# Designing a minibinder against a DUF7793 domain-containing protein

The target is a DUF7793 domain-containing protein from Flavobacteriales.

Target sequence: MVLKELSVVSKIGIPSADINIYSNDIMHIHIKVRNTFELSDSMEIVEARTKLAQGKKYPVLYTTEHSFVTPSKEVNNYVASEERSKLVIADAFVIKSLPQRLAAKTYMLFKGPVRPTRFFSNNSDAIEWLKTFL

Starting binder sequence: MKLEEILKEVIEEIPNEAETIEEAFQLAKSLRRQIKIMVSYLLDEGDYESAIKIIKLEKKIDKEIAKLKIELYKKENQ

Predicted complex (target, then binder):
Amino acid sequence: MVLKELSVVSKIGIPSADINIYSNDIMHIHIKVRNTFELSDSMEIVEARTKLAQGKKYPVLYTTEHSFVTPSKEVNNYVASEERSKLVIADAFVIKSLPQRLAAKTYMLFKGPVRPTRFFSNNSDAIEWLKTFL
Amino acid sequence: MKLEEILKEVIEEIPNEAETIEEAFQLAKSLRRQIKIMVSYLLDEGDYESAIKIIKLEKKIDKEIAKLKIELYKKENQ
């Protein structure tokens, strides 16, 4: 709902995601992967978002098309990496399903974020939090 | 640590989140995968007592997956 009200300034579509930059300078990564979000998916997204960003840093909103998609262990390790962190000010993940909530708790307990990271049940709260980094 | 509370809540919520047998099966499989990842982290940290407790919970999910598999077979082969 709230995402439909935002103007898209630039975008790129790849197999694993649709990536948008909105007029309010929030980057939105909508993940299209169905079951397991693998390392190759994450690396493909990092490459695409880096190109789209053109050197500018963004707070990033993550949403998922499929309710039960969750990251692999390798992705958790990669999310914490310096390479994955480039050009990202903060991560907001919108998650809803039970497996996604468990994945979020597991990541926070065992890996810990290297940049501001929060999980939300809805887009509106995530966007309001991300605006605090602009 | 409060891992047991997290996993208890997780197990009790499975029936409430799926509207179809297919959704329940995919939810349960995704949940089992995440539990295995948690066990892997507990083993890496040397917290074997917690790992054993979480492995026991994995067995409960395996039973649920088996039940769902049978239900899916019945639906597809009536």
């Amino acid at each position: 709902m709230v995402l439909k009200e935002l103007s898209v300034v630039s975008k790129i579509g790849i197999p694993s995601a649709d990536i948008n930059i909105y007029s309010n300078d929030i980057m939105h990564i909508h993940i299209k992967v169905r079951n397991t979000f693998e390392l190759s998916d994450s690396m493909e997204i990092v490459e695409a978002r880096t190109k789209l960003a053109q050197g500018k840093k963004y707070p990033v909103l993550y949403t998922t098309e499929h309710s039960f998609v969750t990251p692999s262990k390798e992705v958790n390790n990669y999310v914490a990496s310096e390479e994955r962190s480039k050009l990202v000010i903060a991560d907001a993940f919108v998650i809803k399903s039970l497996p996604q909530r468990l994945a979020a708790k597991t990541y926070m307990l065992f890996k810990g974020p290297v940049r501001p990271t929060r999980f939300f049940s809805n887009n509106s709260d995530a966007i309001e939090w991300l605006k605090t980094f602009l | 640590m409060k891992l047991e509370e997290i996993l208890k809540e997780v197990i009790e919520e499975i029936p409430n989140e799926a509207e179809t047998i297919e959704e329940a099966f995919q939810l349960a499989k995704s949940l089992r995968r995440q539990i295995k990842i948690m066990v892997s982290y507990l083993l890496d940290e040397g917290d074997y007592e917690s790992a054993i407790k979480i492995i026991k919970l994995e067995k409960k999910i395996d039973k649920e997956i088996a039940k769902l598999k049978i239900e899916l077979y019945k639906k597809e082969n009536q």

All structures and binding effects described here are computed predictions, and none has been measured.

## The binder's first two helices

The first mutant, with alanine in place of Leu3 in binder helix 1, is a better predicted binder than the starting design. Leu3 has no lasting contact with the target, whereas alanine grazes target Leu109 and Phe110. Binder Tyr41 gains a hydrogen bond to target Asn77, although binder Ser30, Arg33 and Met38 lose contact with target Thr70, Thr36 (its packing only) and Leu102, respectively. The smaller side chain may let the helices settle differently. Ala3 is carried forward.

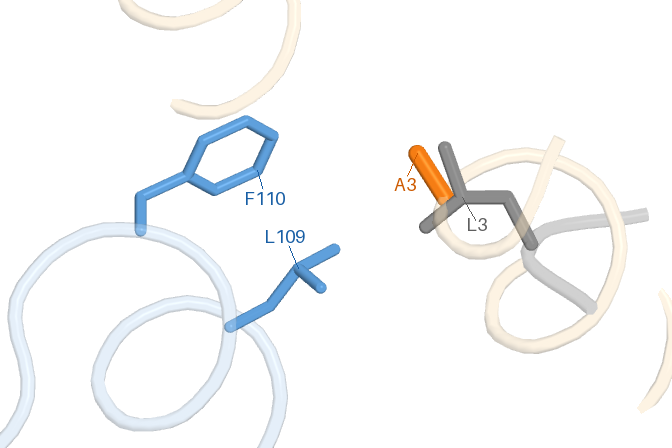
Alanine in place of binder Leu3 near target Leu109 and Phe110, with the old side chain gray, the new one orange and target residues blue. Each close-up shows one of several predicted models, with close polar atoms joined by dashes; the text counts only contacts that most of the models share.

Combining serine in place of Glu13, tyrosine in place of Glu23 and tyrosine in place of Met38 is predicted to weaken binding greatly. Serine gives up the salt bridge to target Arg101 and most of the contact with target Leu98. Tyr23 rests against target Phe68, and Tyr38 adds target Leu109 to methionine's partners, Thr106 and Phe110. The added aromatic contact apparently does not offset the losses, which include binder Val10's contact with target Leu102.

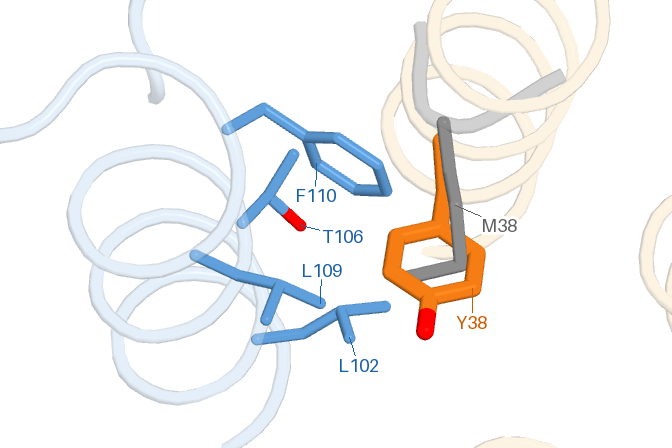
Tyrosine in place of binder Met38, with target Leu102, Thr106, Leu109 and Phe110.

Alanine in place of Ser30, in helix 2, is predicted to be harmless, though no improvement, and is not kept. It preserves contact with target Pro99 but cannot make serine's hydrogen bond to the backbone of target Phe68. That bond seems dispensable, as does a salt bridge between binder Glu9 and target Lys105, which also disappears.

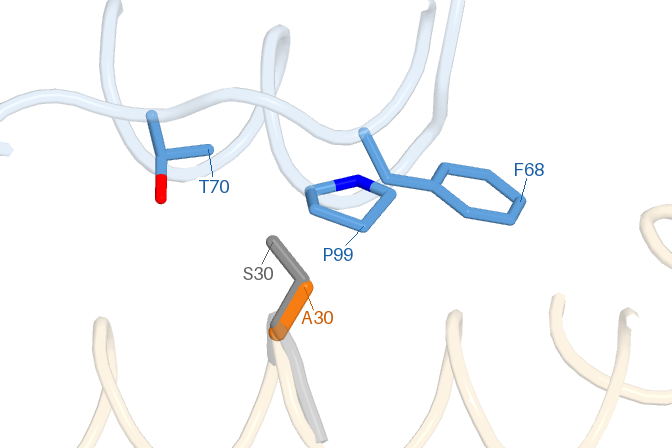
Alanine in place of binder Ser30, with target Phe68, Thr70 and Pro99.

A mutant with leucine in place of Ala3, aspartate in place of Ser30 and lysine in place of Arg33 ranks far lower than the best design so far. Its position on the target cannot be modelled reliably, so its contacts are unknown. Leu3 merely restores the starting residue. One possibility is that a charged aspartate is costly to bury beside target Phe68 and Pro99, where serine and alanine both fit.

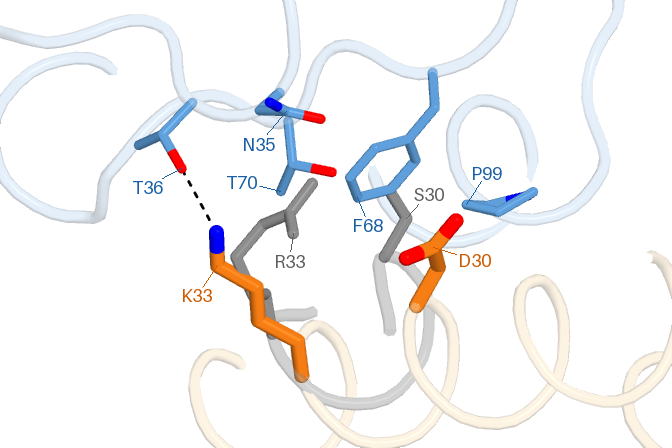
Lysine in place of binder Arg33 and aspartate in place of binder Ser30, with target Asn35, Thr36, Phe68, Thr70 and Pro99.

## The center of the interface and outlying positions

Tyrosine in place of Phe25 leaves the ranking essentially unchanged and is not retained. Neither ring makes a lasting contact with the target from this position in helix 2, so the added hydroxyl has no evident partner there.

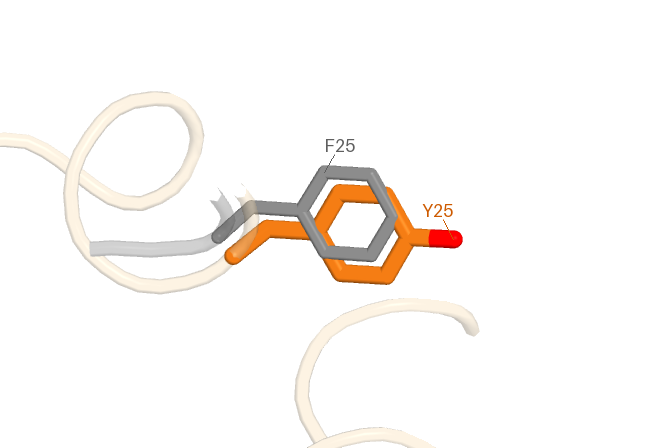
Tyrosine in place of binder Phe25, with no target residue near enough to be drawn.

Arginine in place of Lys8, alanine in place of Ser30 and asparagine in place of Asp62 are together predicted to be neutral, and the mutant is set aside. Binder positions 8 and 62, in helices 1 and 3, do not engage the target before or after the edits. Ala30 again stays against target Pro99 without the hydrogen bond to Phe68, and binder Glu17 loses its packing against target Ser97 at no apparent cost.

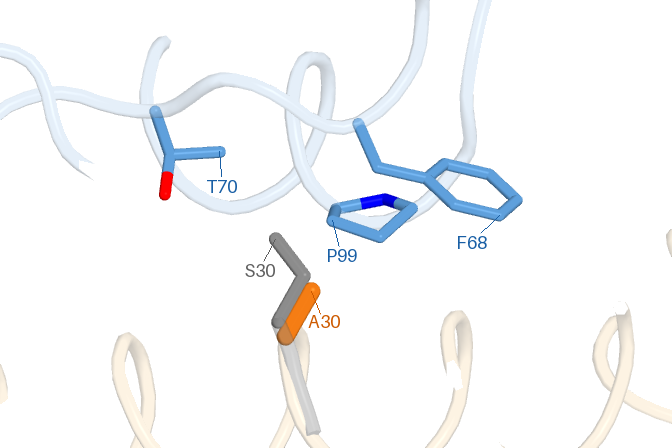
Alanine in place of binder Ser30 in this mutant, with target Phe68, Thr70 and Pro99.

With valine in place of Ile6, phenylalanine in place of Leu31 and phenylalanine in place of Leu42, the design is a poorer predicted binder. The shorter valine leaves target Lys105 and only brushes target Leu102 and Leu109. Phe31 keeps leucine's target partners, Leu98, Pro99 and Leu102, and Phe42 still meets target Phe110. Meanwhile, binder Met38 loses target Thr106 and Phe110. The rings reach nothing new and may disturb their neighbors, but no single edit can be blamed.

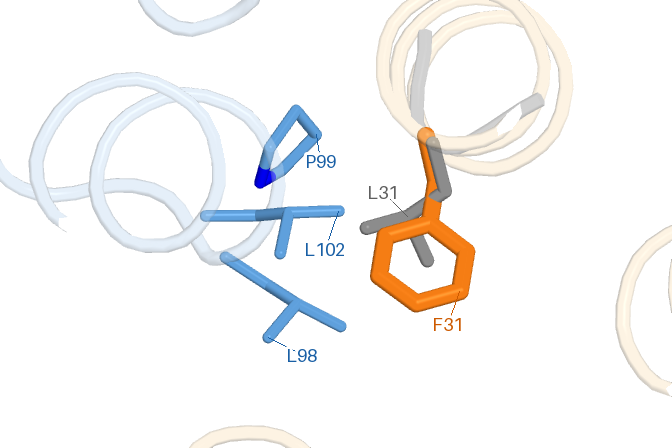
Phenylalanine in place of binder Leu31, with target Leu98, Pro99 and Leu102.

## Contacts along the target's Leu98–Phe110 helix and around its Lys73

On its own, tyrosine in place of Ile6 is predicted to be harmful. Tyrosine keeps the contact with target Lys105, reaches target Leu102 and forms a hydrogen bond to the backbone of target Arg101. However, binder Val10, one turn along helix 1, loses its own contact with Leu102. The ring may therefore gain its contacts at the expense of a well-fitted neighbor.

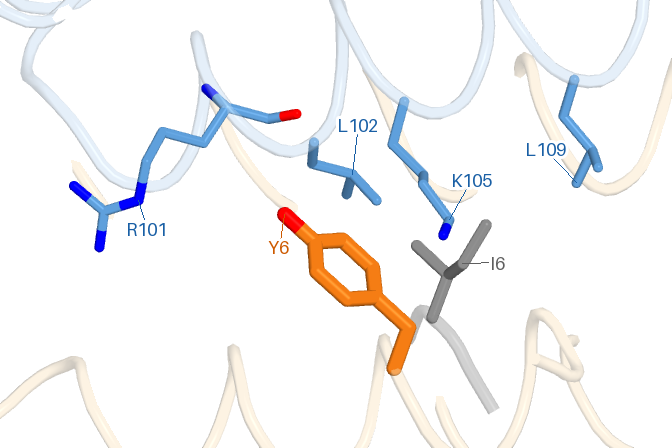
Tyrosine in place of binder Ile6, with target Arg101, Leu102, Lys105 and Leu109.

Phenylalanine in place of Ile6, tyrosine in place of Leu27 and lysine in place of Ile37 give a much poorer predicted binder. No dependable model of the complex emerges. The original side chains lie against target Lys105 (Ile6), Phe68 and Pro99 (Leu27), and Ser72 and Lys73 (Ile37). Crowding by the rings or repulsion between the new lysine and target Lys73 could each contribute.

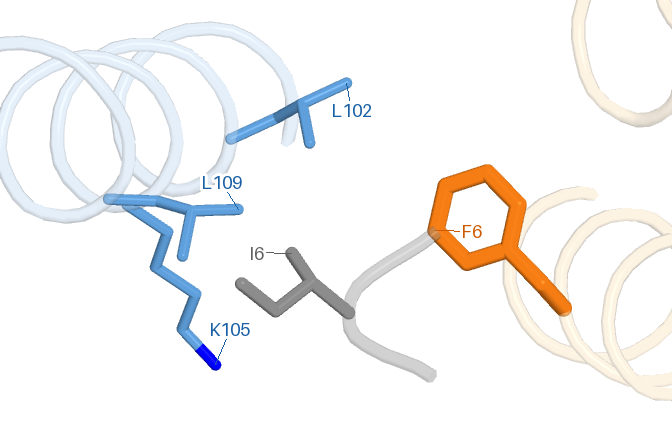
Phenylalanine in place of binder Ile6, laid onto the earlier design's pose, with target Leu102, Lys105 and Leu109.

Asparagine in place of Asp44 together with glutamine in place of Glu45 is predicted to weaken binding. These edits remove negative charge from helix 2 while largely preserving shape. Gln45 still lies against target Phe110, but Asn44 retains only a faint contact with target Lys73, where aspartate forms a salt bridge. Binder Tyr41 also loses its hydrogen bond to target Asn77. The missing salt bridge is the likeliest cause, though the edits are not tested separately.

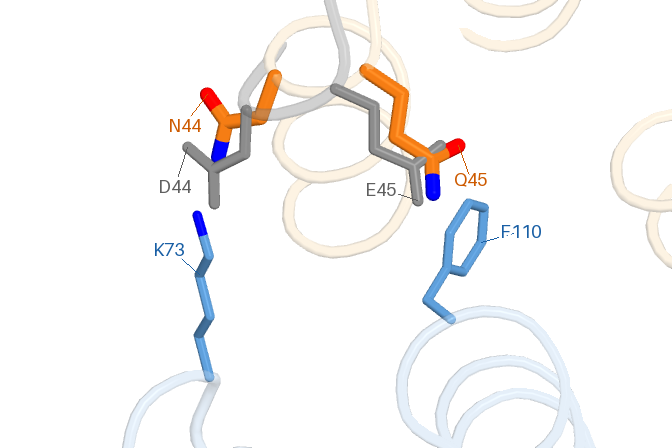
Asparagine in place of binder Asp44 and glutamine in place of binder Glu45, with target Lys73 and Phe110.

The mutant carrying phenylalanine in place of Leu7, asparagine in place of Tyr41 and phenylalanine in place of Leu42 ranks lower. Tyr41 spans target Lys73, Thr106, Phe110 and Lys111 and forms hydrogen bonds to target Asn76 and Asn77, whereas asparagine reaches only Lys73. Phe7 loses a slight contact with target Leu102, and Phe42 adds target Tyr107. The binder shifts, gaining contacts around target Leu98, Pro99 and Leu102 but losing others, including Gln26's with target Phe68. This suggests that Tyr41 helps hold it in position.

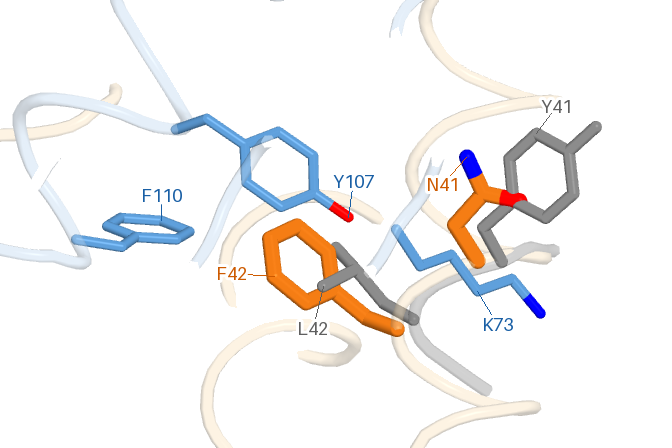
Asparagine in place of binder Tyr41 and phenylalanine in place of binder Leu42, with the old binder laid onto the new pose beside target Lys73, Tyr107 and Phe110.

Tryptophan in place of Gln34, paired with glutamine in place of Ile37, is predicted to be very harmful. Gln34 links separate parts of the target, forming hydrogen bonds to Thr70 and the Pro71 backbone while lying against Leu102 and Ala103. Tryptophan abandons the loop and instead bonds to target Thr106 and the Leu102 backbone. Gln37 takes over the bond to Pro71, but binder Ile6 and Val10 lose target Lys105 and Leu98, respectively. The bulky indole may be wedging the surfaces apart.

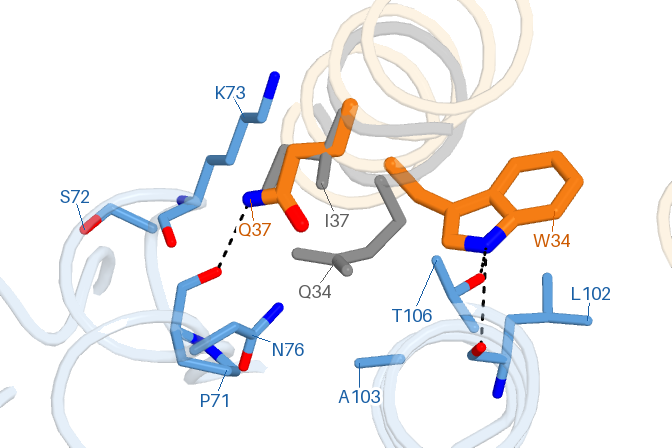
Tryptophan in place of binder Gln34 and glutamine in place of binder Ile37, with target Pro71, Ser72, Lys73, Asn76, Leu102, Ala103 and Thr106.

Tyrosine in place of Val10 with glutamate in place of Tyr41 yields a poorer predicted binder. Tyr10 extends valine's contacts with target Leu98 and Leu102 to Arg101 and Lys105. Glu41 forms a salt bridge with target Lys111, but gives up target Thr106 and the hydrogen bonds to Asn76 and Asn77. Binder Gln34 also loses its bond to the target Pro71 backbone. As with asparagine, the smaller residue at position 41 seems unable to match tyrosine's reach, although Tyr10 may share responsibility.

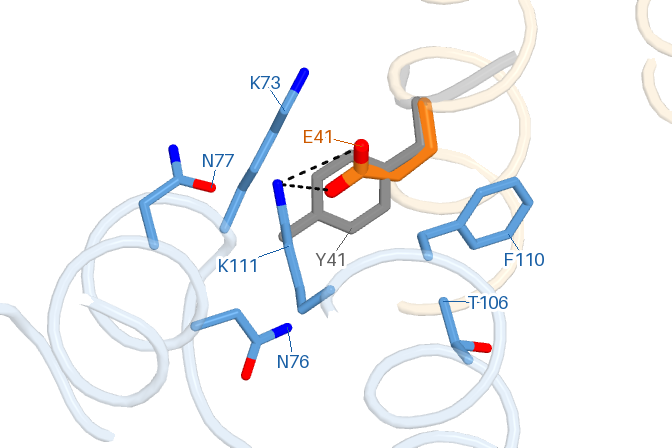
Glutamate in place of binder Tyr41, with target Lys73, Asn76, Asn77, Thr106, Phe110 and Lys111.

## The binder's loop, helix 2 and helix 3

Alanine in place of Glu17, tyrosine in place of Phe25 and alanine in place of Ser30 are together predicted to strengthen binding. Glu17, in the loop after helix 1, has a salt bridge to target Arg101, a hydrogen bond to the Leu98 backbone, and contact with Ser97 and Leu98. Alanine keeps only the contact with Leu98. Tyr25 remains away from the target, and Ala30 stays against target Pro99. Those two edits are each neutral alone, which points to Ala17 or to the combination, but the contacts do not explain the gain. All three edits are carried forward.

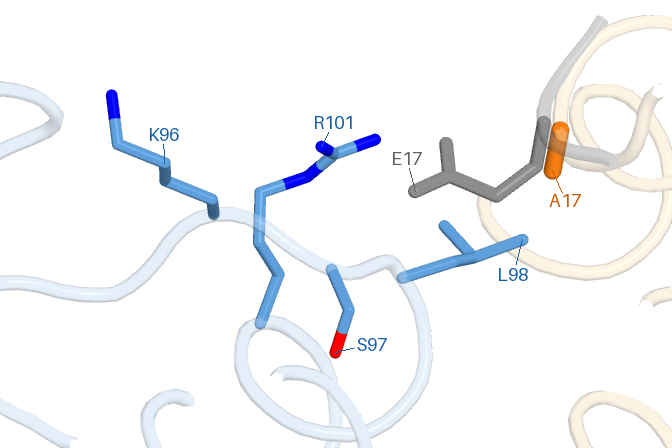
Alanine in place of binder Glu17, with target Lys96, Ser97, Leu98 and Arg101.

Lysine in place of Arg33 ranks about level with this new best design and is not adopted. Lysine reproduces arginine's hydrogen bonds to target Thr36 and the Asn35 backbone, so either long, basic donor appears to suit this loop. This also casts more suspicion on Asp30 in the earlier mutant that contained Lys33.

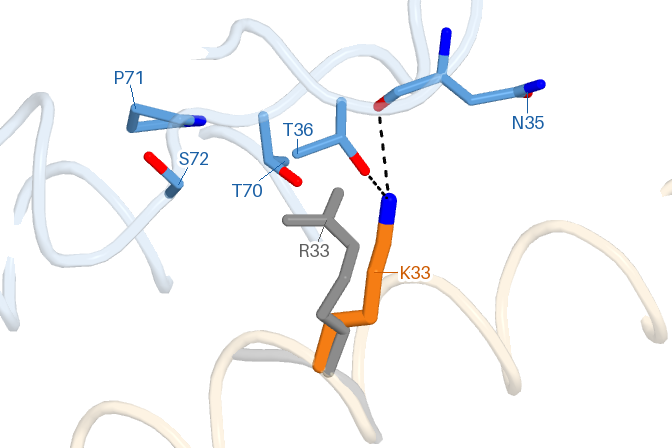
Lysine in place of binder Arg33, with target Asn35, Thr36, Thr70, Pro71 and Ser72.

Lysine in place of Glu58 and lysine in place of Glu64 are jointly predicted to be helpful, and both are kept. These helix 3 positions have no lasting target contact with either side chain. The charge reversals might act through the binder's own fold or through long-range electrostatics, but the interface offers no direct explanation.

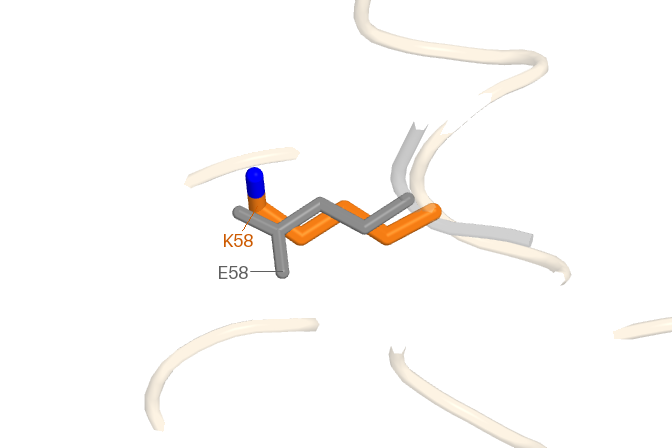
Lysine in place of binder Glu58, with no target residue near enough to be drawn.

With tryptophan in place of Met38 and tyrosine in place of Asp44, the design ranks far below the best design so far. Its placement on the target is too uncertain to assign contacts. The edits replace a flexible side chain beside target Phe110 with a large, rigid one and remove the charge that pairs with target Lys73. Both changes echo earlier unfavorable mutants, but their separate effects are unknown.

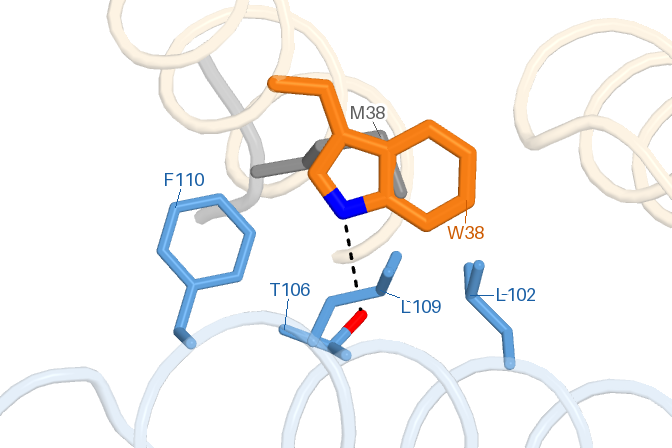
Tryptophan in place of binder Met38, with target Leu102, Thr106, Leu109 and Phe110.

## The final design and the target's preferences

The best design overall carries Ala3, Ala17, Tyr25, Ala30, Lys58 and Lys64. It is a far better predicted binder than the starting design, and its interface is modelled with confidence.

Final binder sequence: MKAEEILKEVIEEIPNAAETIEEAYQLAKALRRQIKIMVSYLLDEGDYESAIKIIKLKKKIDKKIAKLKIELYKKENQ

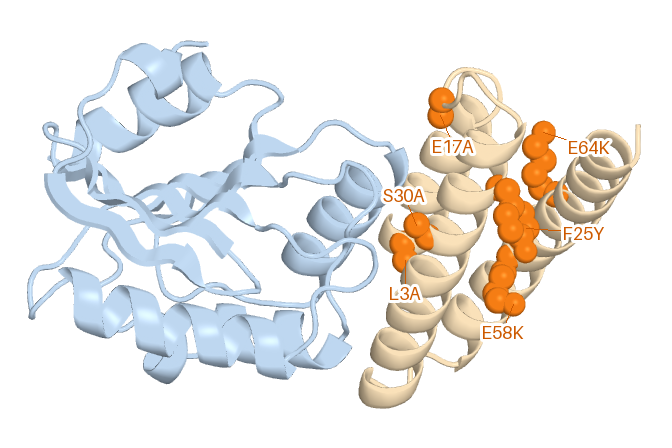
The final complex, with the target pale blue, the binder pale orange and side chains that differ from the start shown as orange spheres.

The predictions favor medium-sized aliphatic side chains along the target's Leu98–Phe110 helix and neighboring Phe68. Binder Ile6 lies against target Lys105, Val10 and Leu31 cover Leu98 and Leu102, and Leu27 meets Phe68 and Pro99. Binder Met38 and Leu42 face target Phe110, while position 30 suits a small, uncharged residue beside target Pro99.

For polar contacts, they favor binder Gln34 at target Thr70 and Pro71, and arginine or lysine at position 33 for target Asn35 and Thr36. Binder Tyr41 supplies both a broad ring and hydrogen bonds to target Asn76 and Asn77. Acidic binder residues Glu13 and Asp44 pair with target Arg101 and Lys73, respectively, and Ile37 also lies against Lys73. Most of these preferences are inferred from combined edits.

The predictions disfavor new aromatic bulk within the interface, smaller residues in place of binder Tyr41, and loss of the charge facing target Lys73. They favor keeping this core intact and refining its surroundings, with small side chains at binder positions 3 and 17 and the pair of lysines in helix 3.